The binder covers a mostly greasy surface on the target, a PqqD family protein from Microbacterium: the exposed edge of a β-strand, a nearby helix, and the loop leading into that helix. Strand and helix both offer hydrophobic side chains, while the loop adds a phenylalanine, a proline and acidic residues.

Target sequence: MSSRYAIAPEVAWVDGTDGGRAQSIAYIARLDTAQLFELKDAAWLIWVLLDEGIDTADALRTEVDTLDAVVDFGPDGIEGFLSALEQTGLLVAA

The binder is a nanobody, numbered sequentially along the chain, as is the target. Starting sequence: QVQLVESGGGLVQPGGSLRLSCAASGFTSSGGSTGWFRQDPGKEREFVAALLFNDIVTAYADSVKGRFTISRDNAKNTLYLQMNNPKPEDTAVYYCARTKRQTLDLGEGEFDYWGQGTQVTVSS

In the starting design, CDR2 does most of the work. The backbones of binder residues I56, T58, Y60 and D62 pair with K40, E38, L36 and A34 along the target strand. Binder F53 rests against F81 and A84 on the helix, V57 reaches L39 and F81, and A59 sits on F37. N54 hydrogen-bonds to D72 in the loop. From CDR3, L104 meets A84, L85 and T88, while L106 covers Q35 and F37. Framework K65 lies against L36.

Every structure and every effect on binding described here is a computer prediction; nothing has been measured in a laboratory.

The first candidate carries I56L and T58I, and the modelled interface improves greatly, making it the current lead. L56 keeps its backbone bond to K40 and its contact with F73, moving from A43 to A42. I58 keeps the backbone bond to E38 and now also covers part of K40. The added hydrophobic surface at 58 may help, but the two mutations are not separated.

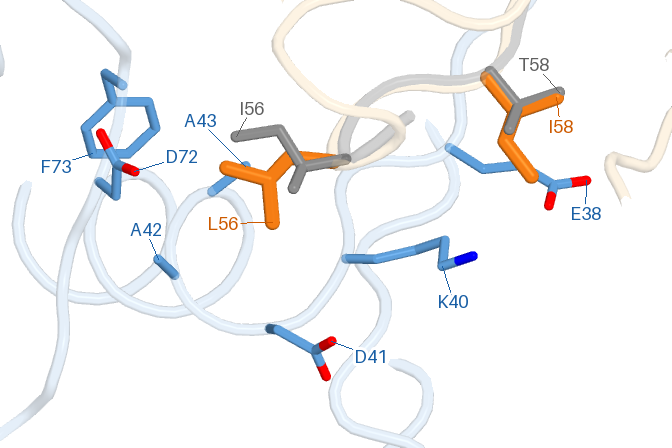
I56L and T58I, with the old side chains in gray, the new ones in orange and target residues including E38, K40 and F73 in blue. Throughout, dashed lines are the polar contacts of just the one model drawn; the text counts only contacts that most of the models share.

V57I alone is predicted to be deleterious, so the current lead stays. I57 still touches L39 and F81 and adds F37, yet L106 loses its contact with Q35. The larger side chain apparently brings no net benefit in this setting, though the contacts give only a partial explanation.

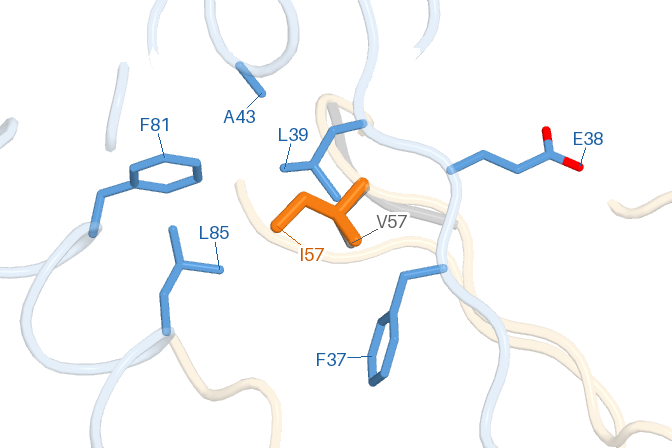
V57I beside target residues F37, L39 and F81.

With T99S, T103S and D105P together, the modelled interaction gets weaker, and the lead is unchanged. Residue 99 has no steady contact before or after; S103 only grazes A84, and P105 gains packing against Q87. Meanwhile L104 loses L85 and T88, and L106 loses Q35. The lost hydrophobic contacts of the two leucines probably outweigh the gain at 105.

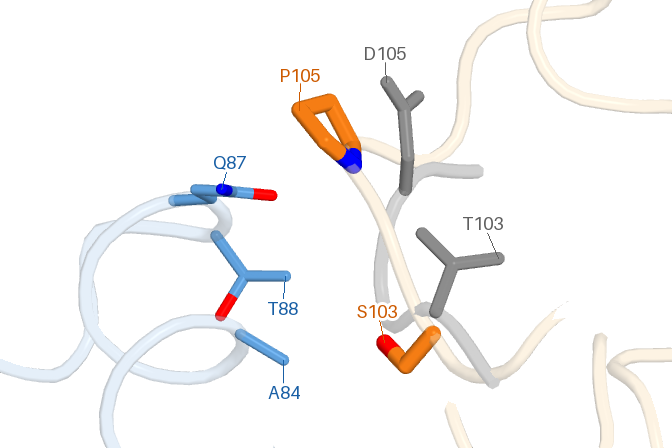
T103S and D105P near target residues A84, Q87 and T88.

L56D plus V57R is predicted to diminish binding severely; the lead stands. The originals sit against A42 and F73, and against L39 and F81. The model finds no reliable placement for the variant, so there are no new contacts to compare. Putting two charges against such a greasy surface is a likely cause.

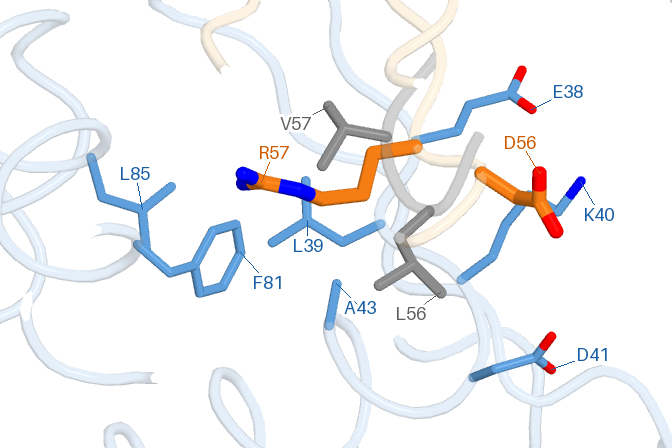
L56D and V57R, laid onto the earlier design's pose, near target residues L39, K40 and F81.

The candidate with N54V, D55G and I58V is strongly deleterious in the prediction and is set aside. V54 stays near D72 but leaves F73 and G74, G55 remains close to K40, and V58 keeps both its backbone bond to E38 and its contact with K40. Losing the negative charge of D55 near K40 may hurt, but such small contact changes don't account for so large a drop.

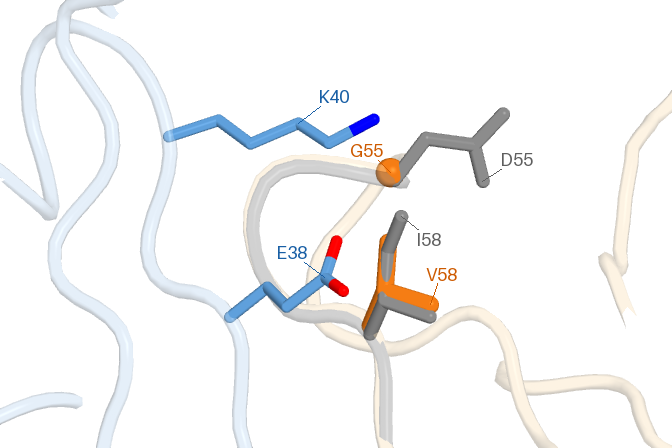
D55G and I58V beside target residues E38 and K40.

N54Y, V57I and T103S together are predicted to boost binding, and this candidate becomes the current lead. Y54 now rests against P75, where N54 had only loose contacts with the loop. I57 spans F37, L39, F81, A84 and L85, while S103 has no steady contact. F53 gains G80, L56 gains F81 and I58 gains E38, at the cost of L56's backbone bond to K40, L104's contact with L85 and L106's with Q35. An aromatic ring against the proline is a plausible source of the gain, though the trio cannot be divided; V57I alone was unfavorable in the previous lead.

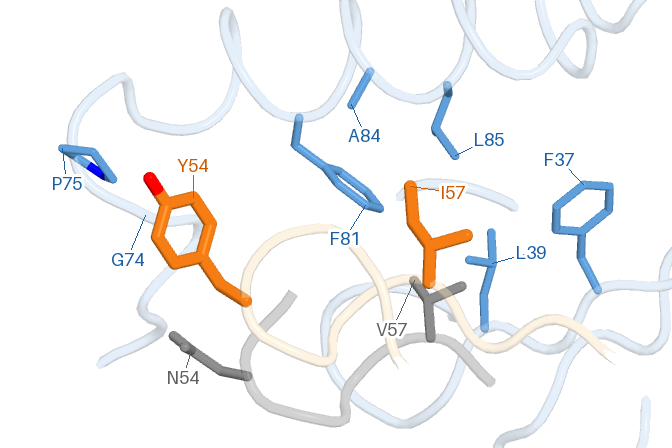
N54Y and V57I among target residues P75, F81, A84 and L85.

I57F, I58K and A59P produce a modelled interface that deteriorates badly, so the lead remains. The three original residues cover the strand from F37 to K40 and reach the helix at F81, A84 and L85; the variant has no dependable pose. Proline at 59, rigid and unable to donate a backbone hydrogen bond, may disturb the strand pairing on either side of it, but the mutations are not tested separately.

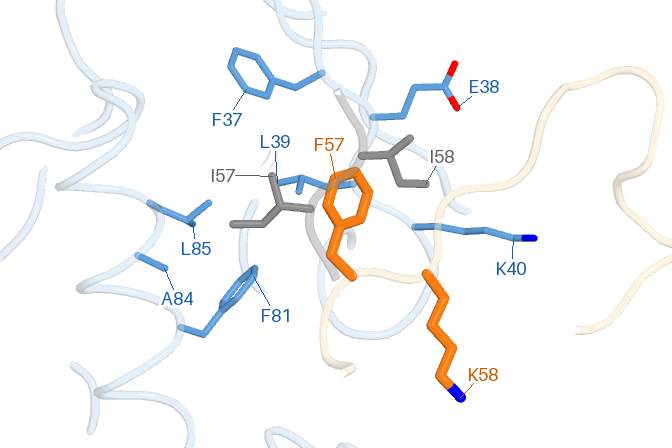
I57F and I58K near target residues F37, E38, K40 and F81.

A59K, tested by itself, is predicted to be highly deleterious, and the lead does not change. A59 is a small residue sitting directly on F37. With lysine there, the model no longer settles on a credible binding arrangement. A long, charged side chain probably suits this tight hydrophobic contact poorly.

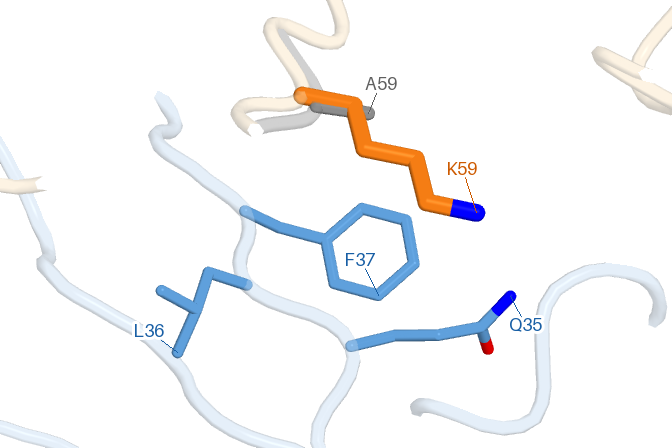
A59K beside target residues Q35, L36 and F37.

For F53H, Y54L and L56K, the modelled interaction gets weaker, leaving the lead in place. H53 still meets G80, F81 and A84, and K56 keeps F73 and F81 while its side chain gains a hydrogen bond to the backbone of D72. L54, however, leaves P75 and only brushes F73 and G74. Loss of the aromatic contact with P75 may outweigh the new hydrogen bond.

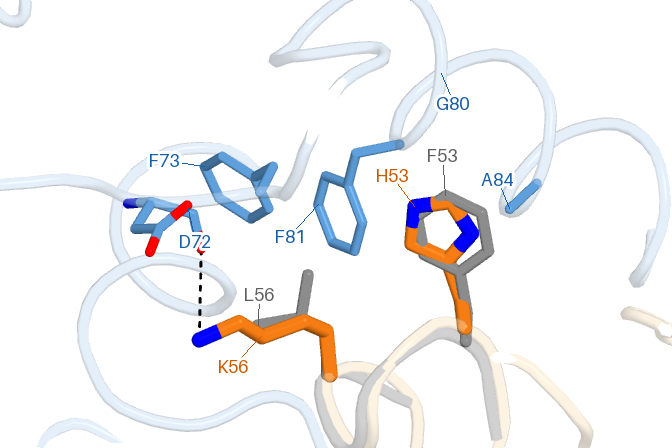
F53H and L56K near target residues D72, F73, F81 and A84.

L56I with L106V is predicted to diminish binding sharply; the lead is kept. I56 touches the same F73 and F81 as L56, and V106 stays loosely near Q35 as L106 did. The only listed loss is I57's contact with A84. These contacts do not explain the size of the drop, nor which mutation causes it.

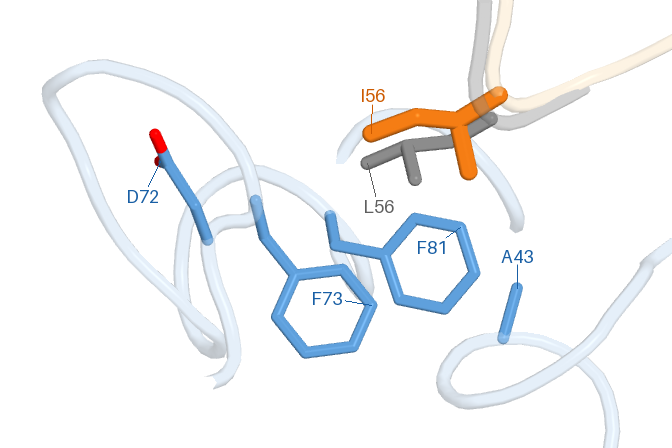
L56I beside target residues A43, F73 and F81.

Y54H and L106F give a modelled interface that is much worse, and the lead stands. F106 gains firm contacts with Q35 and F37, but H54 has only loose ones with F73, G74, P75 and D76, and I57 loses A84. Histidine is smaller and more polar than tyrosine, which may be why it holds P75 less well.

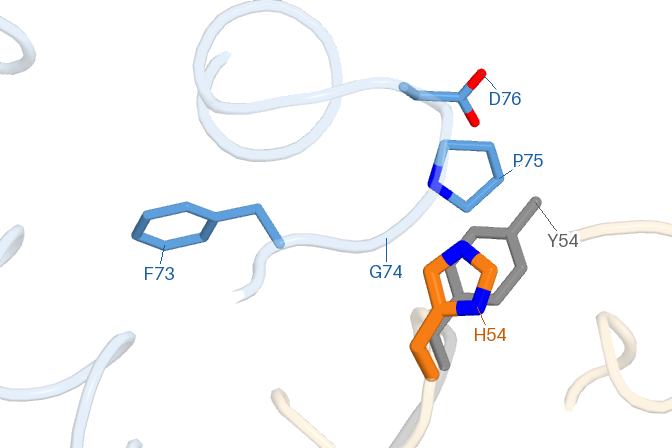
Y54H near target residues F73, P75 and D76.

Y54G, a single mutation, is severely deleterious in the prediction, so Y54 stays in the lead. G54 has no steady contact with the target. L56 regains its backbone bond to K40, L104 regains L85 and L106 gains F37, but F53 loses G80, L56 loses F81 and I57 loses A84. Removing the aromatic side chain likely costs more than these gains return, and here the loss traces to position 54 alone.

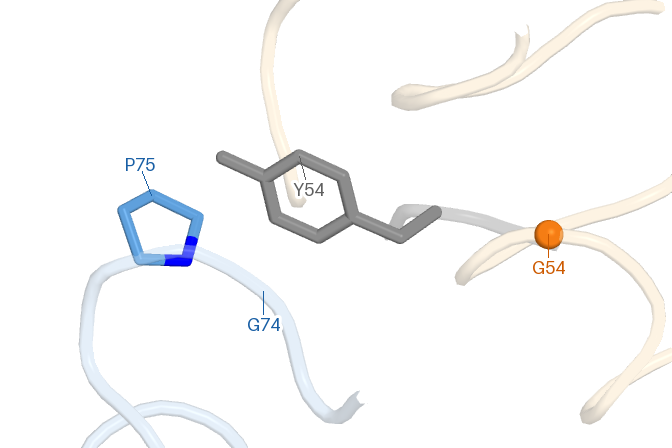
Y54G beside target residues G74 and P75.

L56G and I57V together are predicted to weaken binding greatly, and the lead is retained. G56 recovers the backbone bond to K40 but gives up F73 and F81; V57 loses A84 and L85. Y54 moves from P75 to F73, I58 loses its packing on E38, and L104 trades Q87 for L85. Less hydrophobic bulk at both positions is the probable reason.

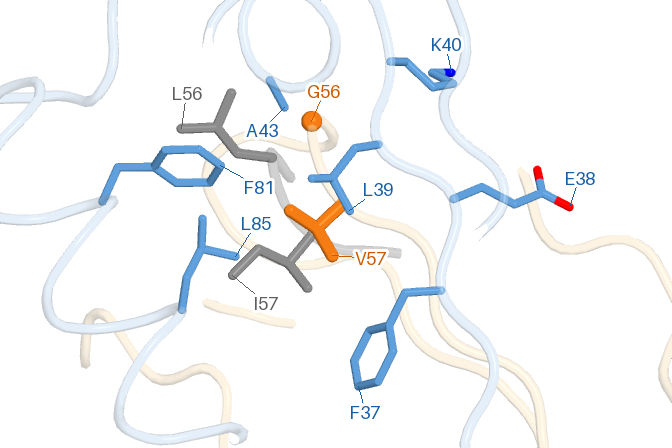
L56G and I57V near target residues F37, K40, F81 and L85.

Y54W, L56F and I57L form a candidate whose modelled interface deteriorates drastically; the lead is untouched. All three residues stay hydrophobic, yet the variant has no pose that can be trusted. The extra bulk of W54 and F56 may not fit where Y54 meets P75 and L56 meets F73 and F81, but the contacts cannot confirm this.

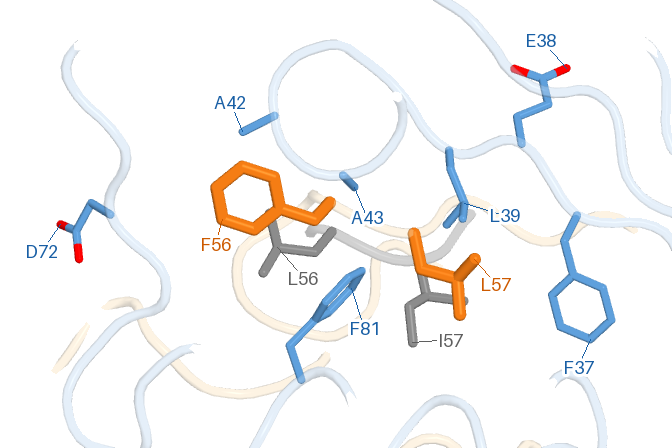
L56F and I57L near target residues F37, L39, D72 and F81.

D105P on its own is predicted to be beneficial and becomes the current lead. D105 has no steady contact, and P105 merely comes close to Q87. Elsewhere, F53 gains F73 and D76, and Y54 gains a hydrogen bond to D76; L56 gives up F81, and I58 gives up its packing on E38 and K40 but keeps its backbone bond to E38. Removing a charge that has no partner on the target may help, though this does not explain the distant shifts. The same mutation belonged to an unfavorable trio earlier, so its value may depend on its surroundings.

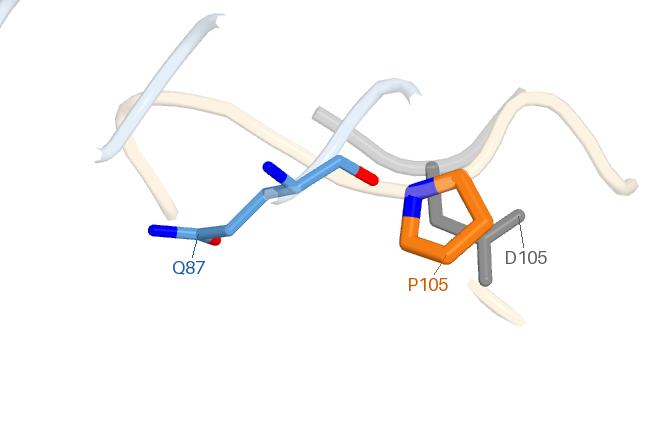
D105P near target residue Q87, with the old binder laid onto the new pose.

L56F, S103H and L106Y make the modelled interface worse, so the lead holds. F56 keeps F73 and regains F81, and I58 regains K40. But S103, whose side chain hydrogen-bonds to the backbone of A84 in the lead, is replaced by a histidine without steady contacts. Y106 loses Q35 and F37, Y54 loses its packing on P75 and D76, and D62 loses its backbone bond to A34. The larger, more polar Y106 may suit the F37 area less well than leucine.

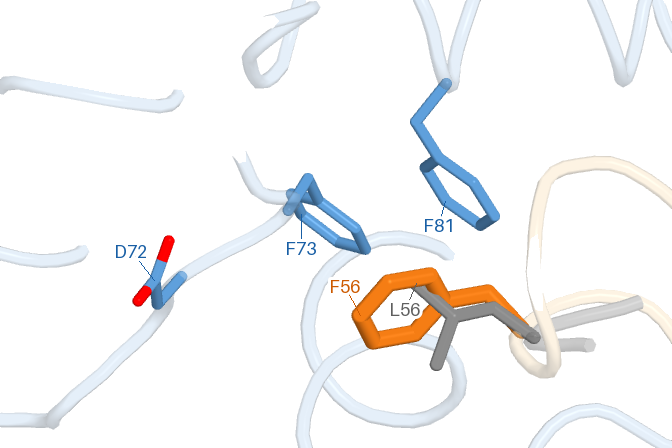
L56F beside target residues D72, F73 and F81.

F53T with P105K is predicted to be strongly deleterious, and the lead is unchanged. F53 spans F73, D76, G80, F81 and A84, while P105 only skims Q87. The variant yields no convincing pose. A small, polar threonine probably cannot replace the broad aromatic surface of F53, although K105 may contribute to the loss.

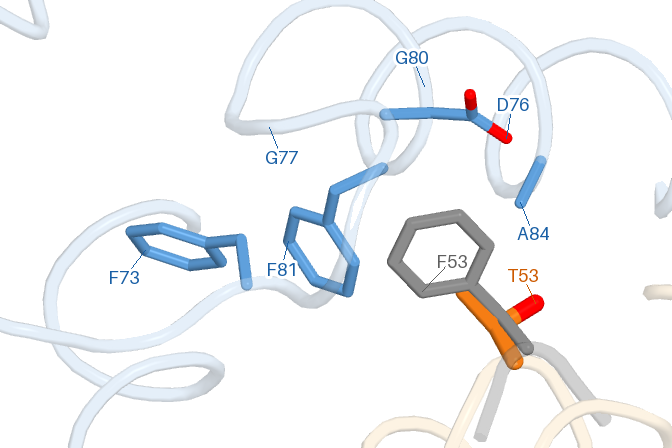
F53T near target residues F73, D76, F81 and A84.

I58S, P105L and L106S cause a steep predicted loss of binding, and the lead carries on. I58 pairs with E38 through its backbone, and L106 covers Q35 and F37; no well-defined arrangement survives in the variant. Two hydrophobic residues becoming small polar ones is a reasonable explanation, with the share of each unknown.

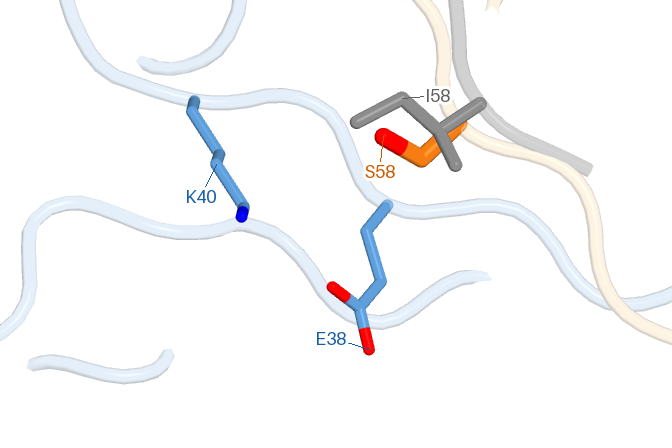
I58S beside target residues E38 and K40.

I57P and L104M leave the modelled interaction far weaker, so the lead is not replaced. I57 is the residue that bridges F37 and L39 on the strand to F81, A84 and L85 on the helix, whereas L104 lies loosely by Q87 and T88. The variant has no reliable pose. Proline's smaller, rigid side chain probably fills this site poorly, but L104M is not excluded as a cause.

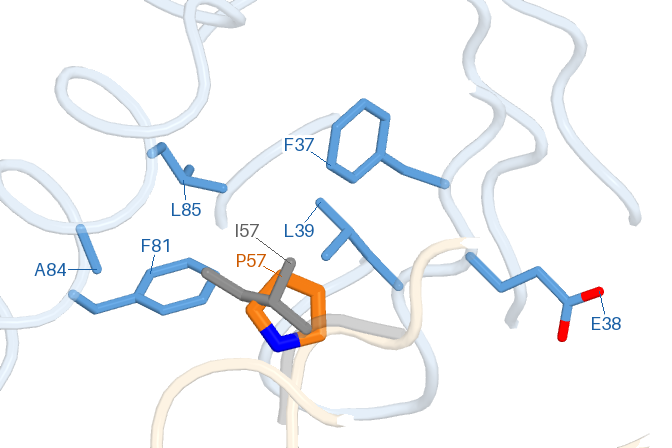
I57P, laid onto the earlier design's pose, near target residues F37, L39, F81, A84 and L85.

The best design overall is therefore the lead that D105P produced. It differs from the start by N54Y, I56L, V57I, T58I, T103S and D105P, and its predicted binding is far better. Final sequence: QVQLVESGGGLVQPGGSLRLSCAASGFTSSGGSTGWFRQDPGKEREFVAALLFYDLIIAYADSVKGRFTISRDNAKNTLYLQMNNPKPEDTAVYYCARTKRQSLPLGEGEFDYWGQGTQVTVSS

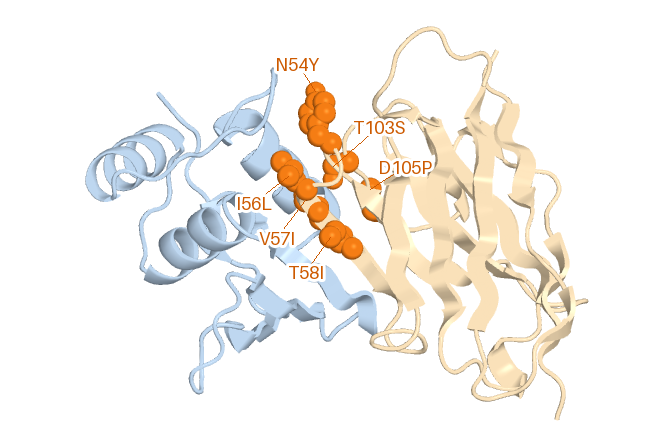
The whole final complex, with the target in pale blue, the binder in pale orange and the side chains that differ from the start as orange spheres.

For this target, the predictions favor a CDR2 that lies along the strand and fills the groove between strand and helix with hydrophobic side chains. Position 53 appears to want a broad aromatic residue against F73, F81 and A84, and position 54 a tyrosine for P75 and D76; the glycine test makes 54 the clearer case. Leucine at 56 and isoleucine at 57 and 58 form the best combination found, but most alternatives there were tried in company, and V57I was unfavorable alone in an earlier lead. Position 59 should stay small: lysine there is strongly disfavored even by itself.

In CDR3, leucine at 106 suits Q35 and F37, a small serine at 103 can reach the backbone of A84, and proline at 105 helps in the later lead. The backbone pairing of Y60 and D62 with L36 and A34, and K65's contact with L36, persist in the final design; none of these three residues was varied, so keeping them is the cautious choice. The predictions advise against charge or proline in the center of CDR2, and against giving up hydrophobic surface for an isolated polar contact. Added bulk is no safe substitute for fit, even when it brings new contacts. Whether any of these designs binds in reality remains unknown.